Designing a minibinder against a DUF4351 domain-containing protein from Oceanospirillales

Target sequence: MLAENLQNWAQKERNEGRLEGRNEGRNEGQSLALQKLIQLKFGELPEWAQQQIAQADSEQIDHWISTLLEADTLDTLFRKN

Starting binder sequence: MSEEEEERARKRKEIEELVEMAINVYKEAGAPSEMLEELEEVFEKDLPGAQKRAREILERYLEENAGDESIANKIVKVSLEILEQIAS

Co-folded model of the target and the binder:
């Protein structure tokens, strides 16, 4: 099971990277990382938060990542500059 | 399924998500292929060793690049801190 997951994941990354990387731009990997970090820390990722992240530029995503550990709630994270 | 098996599965999933995120972020940042290969090898280890090895690799890389404030390094640093919080 684990070996199969690694092989599938590596092959999936290669294919999707060629097709999606150019369309998604430089922020897509950072946006996905922020979304996963939020979900891991708070246990949820509401659609309003997903939309905020989807509209943000790289400076905003950098700010949210830099302040994530200090935020007590999702509301605090998205309001604190 | 026992509570121990459920916890082990959850930790495995968290380890996989953390390593997948680190690989994606560092690959886009242009990290050396050697580092990416080390991270991918974590998936080949048994569950008890994978978490420890992933942490060792990521911490070593962060120490070697301590003055680099790239968003990739920030993401990995936050990931390690969150994993520590979840594990405790």
């Amino acid at each position: 099971m684990l070996a199969e997951n690694l092989q599938n994941w590596a092959q999936k990354e290669r294919n999707e990277g060629r097709l999606e990387g150019r369309n998604e731009g430089r922020n897509e990997g950072q946006s996905l990382a922020l979304q996963k970090l939020i979900q891991l820390k708070f246990g949820e990722l509401p659609e309003w938060a997903q939309q905020q992240i989807a509209q943000a530029d790289s400076e905003q995503i950098d700010h949210w990542i830099s302040t994530l550990l200090e935020a007590d709630t999702l509301d605090t994270l998205f309001r604190k500059n | 399924m026992s509570e121990e098996e459920e916890e082990r599965a959850r930790k495995r999933k968290e380890i996989e998500e953390l390593v997948e995120m680190a690989i994606n972020v560092y690959k886009e940042a242009g990290a050396p292929s050697e580092m990416l290969e080390e991270l991918e090898e974590v998936f080949e280890k048994d569950l008890p060793g994978a978490q420890k090895r992933a942490r060792e690799i990521l911490e070593r890389y962060l120490e070697e690049n301590a003055g680099d404030e790239s968003i990739a390094n920030k993401i990995v640093k936050v990931s390690l801190e969150i994993l520590e919080q979840i594990a405790s």

Every structure and binding outcome described here was predicted by computation, and none was measured.

1. The first candidate changed the binder's glutamate 40 to arginine and was predicted to bind better than the start, becoming the running best. This substitution reversed a charge on helix 2, but neither side chain touched the target consistently, and binder Ile82 lost contact with target Leu40. The contacts did not explain the gain.

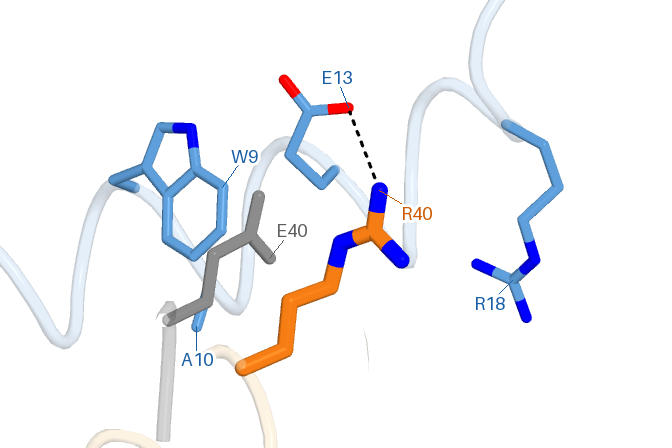
Glutamate 40 to arginine near target Trp9, Ala10, Glu13 and Arg18, with the old side chain gray, the new one orange and target residues blue. Here and below, any dashes link polar atoms that lie close in one sampled model; the discussion ignores those that don't recur across predictions.

2. Changing serine 33 to glutamine and isoleucine 75 to valine was expected to reduce affinity sharply, so neither was kept. Binder position 33 made no lasting contact either way. On helix 4, the shorter Val75 still met target Ala33 and Ile65 but no longer reached Gln30, and the binder shifted. Thinner packing may have contributed, though the substitutions were not separated.

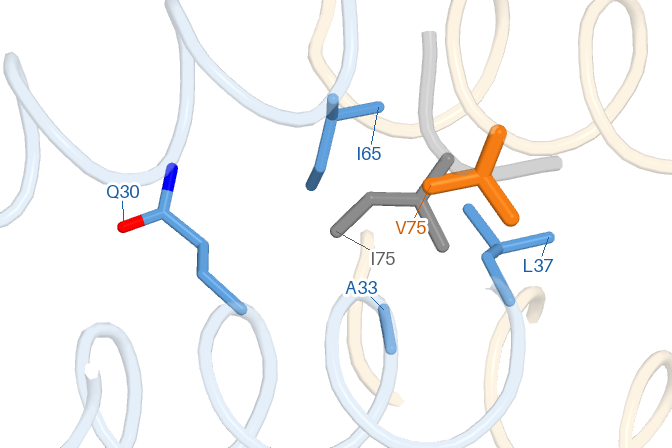
Isoleucine 75 to valine, with target Gln30, Ala33, Leu37 and Ile65.

3. With glutamate 17 to glutamine and asparagine 24 to aspartate, both on helix 1, the candidate was predicted to bind worse and was dropped. Binder Glu17 had formed a salt bridge with target Lys36; neutral Gln17 rested against target Leu40 instead, while binder Asp24 newly touched target Trp9. Losing the charge pair was a plausible cost.

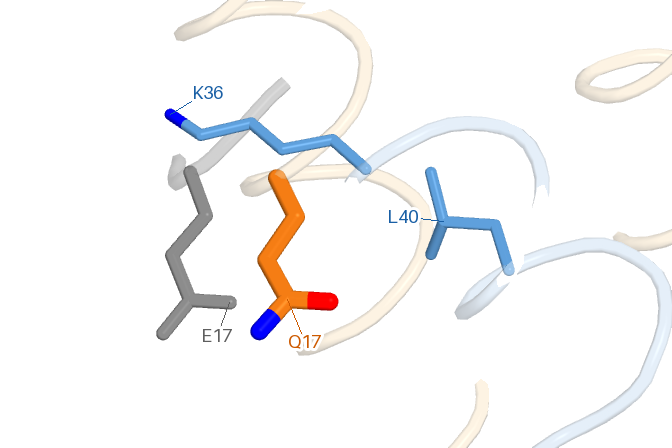
Glutamate 17 to glutamine, with target Lys36 and Leu40.

4. Next came methionine 21 to threonine, lysine 45 to methionine and glutamate 81 to glutamine. Together they were expected to enhance affinity, giving a new running best. The smaller binder Thr21 kept target Ala33 but let go of Leu37, and loop position 45 stayed clear of the target. Binder Glu81 had simply leaned on target Leu69, whereas Gln81 hydrogen-bonded to that residue's backbone and to target Lys41. An amide can both donate and accept hydrogen bonds, which may have helped, but the binder also moved and helix 4 gained other packing.

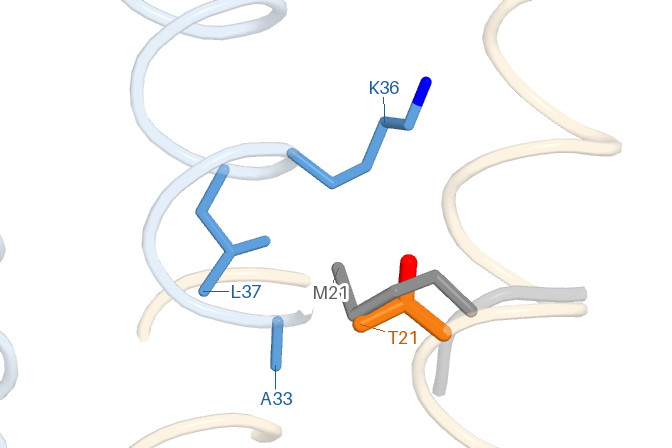
Methionine 21 to threonine, with target Ala33, Lys36 and Leu37.

5. Isoleucine 71 to phenylalanine, paired with isoleucine 75 to valine, was predicted to bind better, and both were carried forward. Binder Phe71 kept target Gln30, Asp62 and Ile65 and added Ala33 and Ile61. Binder Val75 gave up Ala33 while holding target Leu37 and Ile65. The ring seemed to cover surface that its smaller neighbor vacated, perhaps explaining why valine fared differently here than in candidate 2.

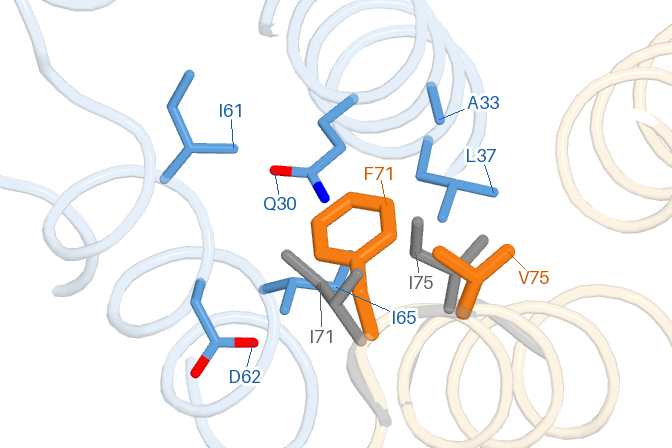
Isoleucine 71 to phenylalanine and isoleucine 75 to valine, with target Gln30, Ala33, Leu37, Ile61, Asp62 and Ile65.

6. Methionine 35 to valine, alanine 66 to glutamate and aspartate 68 to serine left predicted affinity about the same, and the running best stood. The binder's loop positions 66 and 68 remained off the interface. As the binder shifted, its Val35, on helix 2, picked up target Leu6 and its Gln85 met target Lys41, with no evident net benefit.

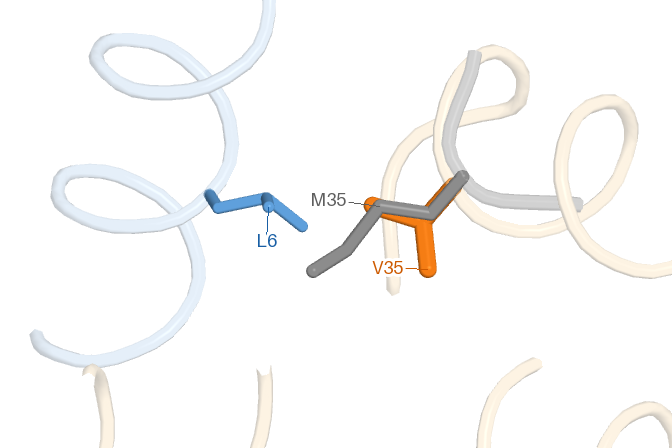
Methionine 35 to valine, with target Leu6.

7. A candidate combining phenylalanine 71 to tryptophan, valine 75 to methionine and valine 78 to alanine was predicted to bind far worse and was discarded. Binder Trp71 lost target Ile61, Asp62 and Ile65, although Met75 extended to target Ala33 and Leu34. Binder Ala78 only grazed target Leu37, Ile65, Leu68 and Leu69, against which valine had nestled. Redistributing bulk along helix 4 probably spoiled its fit to this hydrophobic surface.

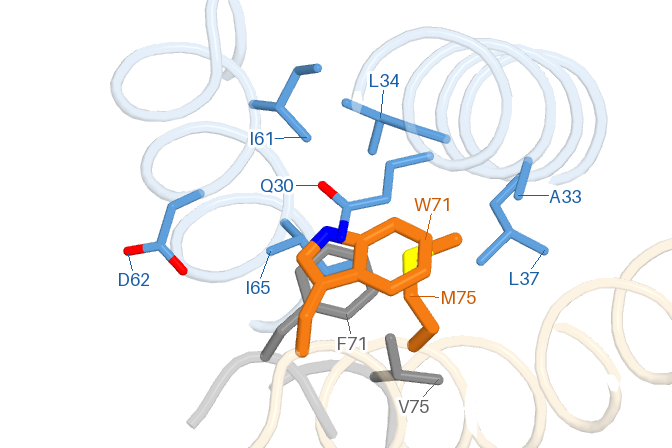
Phenylalanine 71 to tryptophan and valine 75 to methionine, with target Gln30, Ala33, Leu34, Leu37, Ile61, Asp62 and Ile65.

8. On its own, glutamate 20 to methionine was expected to reduce affinity, and it was not retained. Binder Glu20, on helix 1, had lain against target Trp9, while methionine found no stable partner. The lost contact or the lost charge may have mattered.

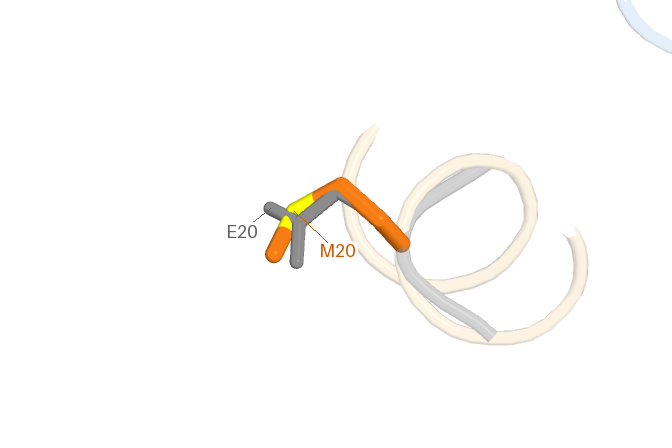
Glutamate 20 to methionine, with no target residue near enough to draw.

9. The single substitution phenylalanine 71 to glutamine was predicted to bind worse, so phenylalanine stayed. Binder Gln71 hydrogen-bonded to target Gln30 and Asp62 but lost Ala33 and Ile61, and the binder shifted, shedding packing elsewhere. The new hydrogen bonds apparently could not replace the ring's broad nonpolar contact.

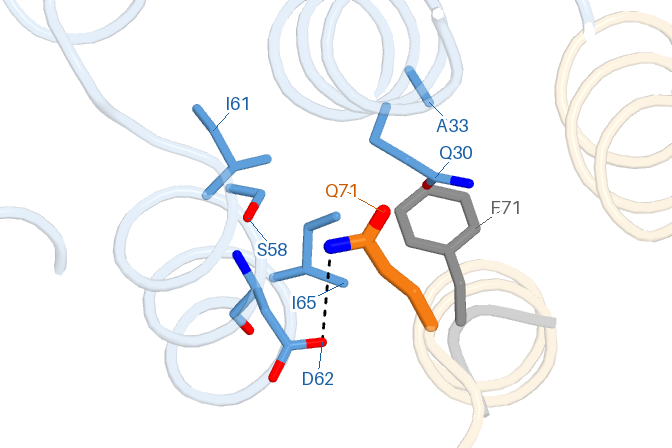
Phenylalanine 71 to glutamine, with target Gln30, Ala33, Ser58, Ile61, Asp62 and Ile65.

10. A large loss of affinity was expected from alanine 54 to phenylalanine, phenylalanine 71 to leucine and isoleucine 82 to glutamate, and all were rejected. The binder could not be placed reliably, so its new contacts were unknown. Its Ile82 had packed against target Leu37, Leu40 and Lys41, and a charge beside those leucines could be costly. Losing the ring at 71 or crowding helix 3 at 54 might also have contributed.

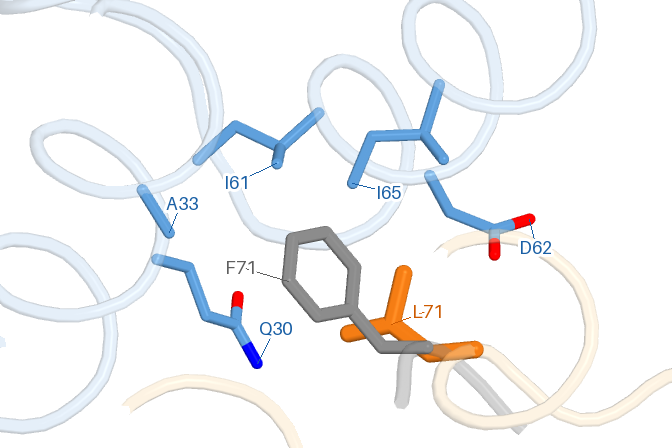
Phenylalanine 71 to leucine, with target Gln30, Ala33, Ile61, Asp62 and Ile65.

11. After glycine 49 to alanine and lysine 52 to glutamate, the candidate was predicted to bind about as well as the running best, which remained in place. Although the binder moved, neither of these helix 3 positions engaged the target before or after, consistent with the neutral result.

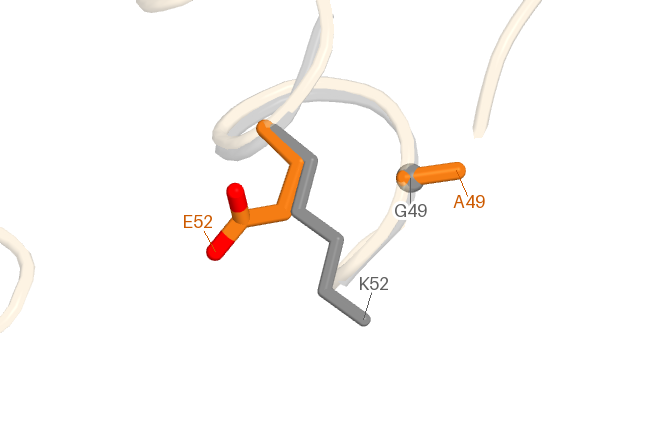
Glycine 49 to alanine and lysine 52 to glutamate, with no target residue near enough to draw.

12. Threonine 21 to methionine with phenylalanine 71 to valine was predicted to bind much worse and went no further. Binder Met21 added target Lys36, but Val71 retained only target Gln30 and Asp62. In the shifted complex, binder Lys74 and Val78 also lost target Ile65. Valine was probably too small to cover this patch, though methionine's share was unresolved.

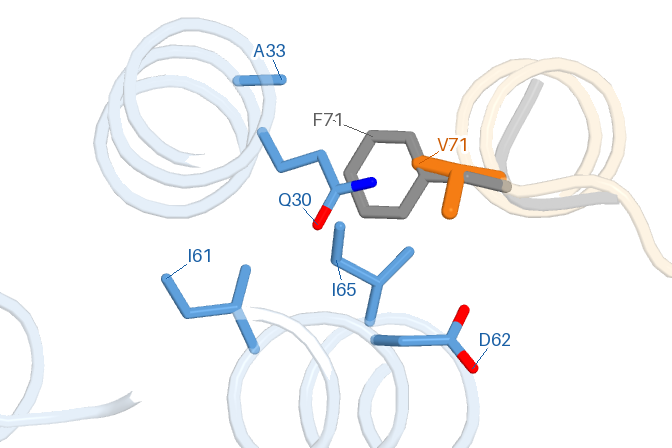
Phenylalanine 71 to valine, with target Gln30, Ala33, Ile61, Asp62 and Ile65.

13. Leucine 18 to lysine, alone, was expected to reduce affinity greatly and was set aside. Binder Leu18 had packed against target Leu40, and the charged lysine made no steady contact. The binder moved, and its Glu14 and Glu17 lost Leu40 too, suggesting that the leucine pairing helped seat helix 1.

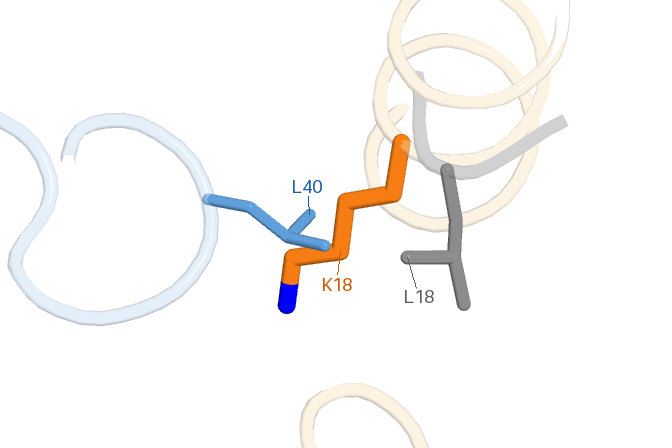
Leucine 18 to lysine, with target Leu40.

14. The candidate with threonine 21 to valine, valine 25 to phenylalanine and glutamine 85 to tyrosine was predicted to bind far worse, leaving the running best unchanged. Binder Val21 added target Lys36, Phe25 reached target Gln30, and Tyr85, like the glutamine, only brushed target Lys41. Meanwhile binder Phe71 lost target Ala33 and binder Val75 lost target Ile65. Added bulk on helix 1 may have nudged helix 4 out of position.

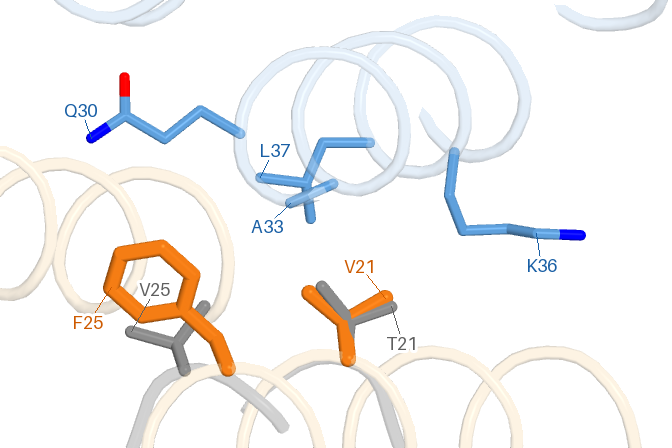
Threonine 21 to valine and valine 25 to phenylalanine, with target Gln30, Ala33, Lys36 and Leu37.

15. For leucine 18 to tyrosine, predicted binding was much worse, and leucine was kept. Binder Tyr18 still touched target Leu40, yet the binder shifted: its Glu14 and Glu17 lost Leu40, and its Thr21 lost target Ala33. Lysine had caused the same losses, so this site seemed to need leucine's shape as well as its hydrophobicity.

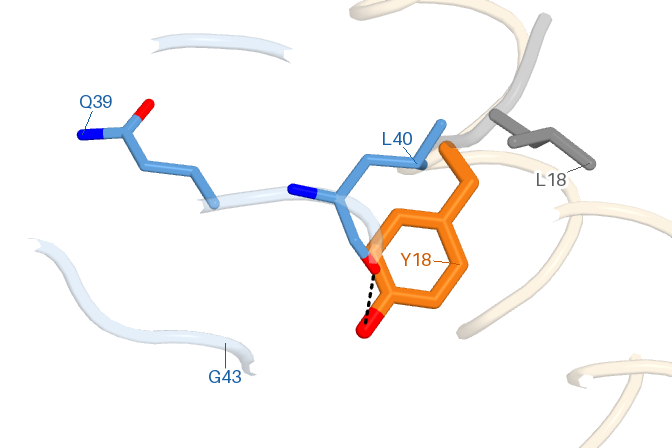
Leucine 18 to tyrosine, with target Gln39, Leu40 and Gly43.

16. Glutamate 20 to tyrosine, threonine 21 to lysine and glutamine 85 to asparagine were together expected to reduce affinity substantially, and none was adopted. Binder Tyr20 packed against target Trp9, Ala10 and Glu13 and hydrogen-bonded to the Trp9 backbone. Binder Lys21 formed a salt bridge with Glu13 and touched target Lys36 but abandoned Ala33 and Leu37, while the shorter binder Asn85 no longer grazed target Lys41. The peripheral gains apparently did not repay the lost central packing.

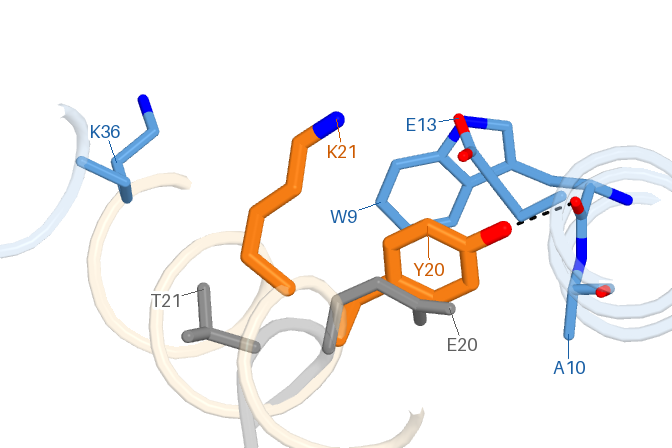
Threonine 21 to lysine and glutamate 20 to tyrosine, with target Trp9, Ala10, Glu13 and Lys36.

17. With threonine 21 to phenylalanine and glutamine 81 to leucine, the binder was predicted to bind far worse, and the pair was dropped. Binder Phe21 added target Lys36, but the binder moved and its Glu14 and Glu17 left target Leu40. Binder Leu81 touched target Lys41 and Leu69, yet its side chain could not make glutamine's hydrogen bonds. Either change could have been responsible.

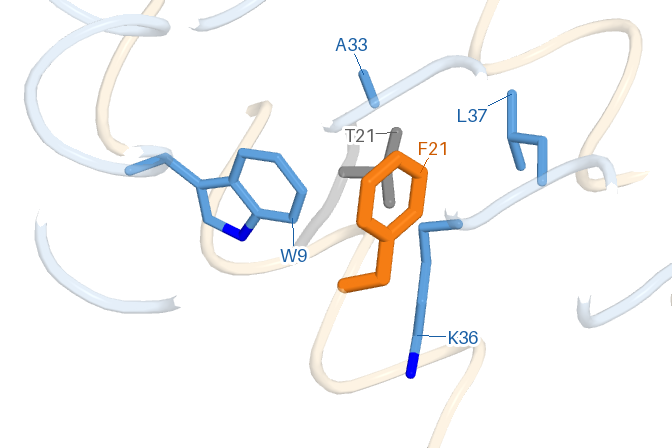
Threonine 21 to phenylalanine, with target Trp9, Ala33, Lys36 and Leu37.

18. Tyrosine 26 to leucine, serine 33 to glutamine and alanine 54 to leucine were expected to enhance affinity, and this candidate became the running best. None of these positions, on helices 1, 2 and 3, held a target contact before or after, though binder Glu17 gained packing against target Lys36. The contacts offered little explanation; altered packing within the binder was one possibility.

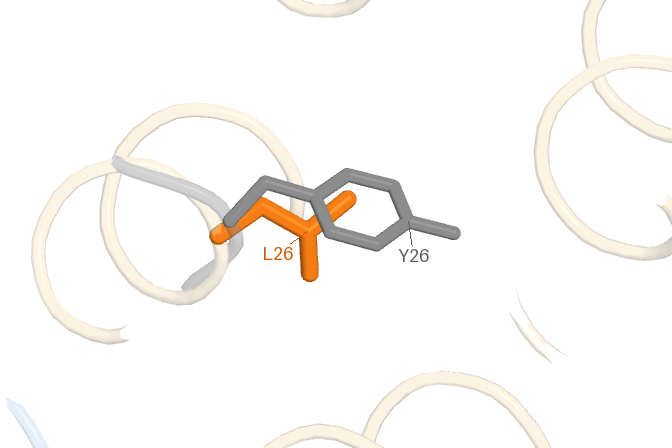
Tyrosine 26 to leucine, with no target residue near enough to draw.

Candidate 18 was the best overall, predicted to bind far better than the start, with a confidently modelled interface. It carried the substitutions of candidates 1, 4, 5 and 18.

Final binder sequence: MSEEEEERARKRKEIEELVETAINVLKEAGAPQEMLEELREVFEMDLPGAQKRLREILERYLEENAGDESFANKVVKVSLQILEQIAS

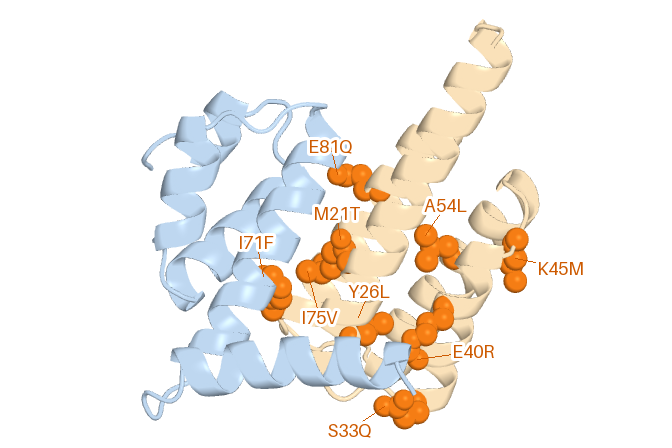
The final complex, with the target pale blue, the binder pale orange and side chains that differ from the start as orange spheres.

The predictions favored a binder that laid helices 1 and 4 against the target's hydrophobic surface around Ala33, Leu37, Leu40, Ile61, Ile65, Leu68 and Leu69. On the binder's helix 4, that meant a phenylalanine ring at 71, compact valines at 75 and 78, and isoleucine at 82. On helix 1, it meant leucine at 18 against target Leu40 and a small threonine at 21, although position 21 was never changed alone.

Around this core, the favored design had matching polar groups. Binder Glu17, Glu28 and Lys74 formed salt bridges with target Lys36, Arg26 and Asp62, respectively. Binder Gln81 hydrogen-bonded to target Lys41 and the Leu69 backbone, and binder Gln85 to the backbone of target Leu40 and Lys41.

The predictions disfavored lysine or tyrosine at binder position 18, methionine at 20 and glutamine at 71. Combinations that neutralized Glu17, replaced Phe71 or Thr21, shrank Val78, charged position 82 or removed the amide at 81 also fared poorly. New contacts at the edge were no sign of better predicted binding when the central packing suffered.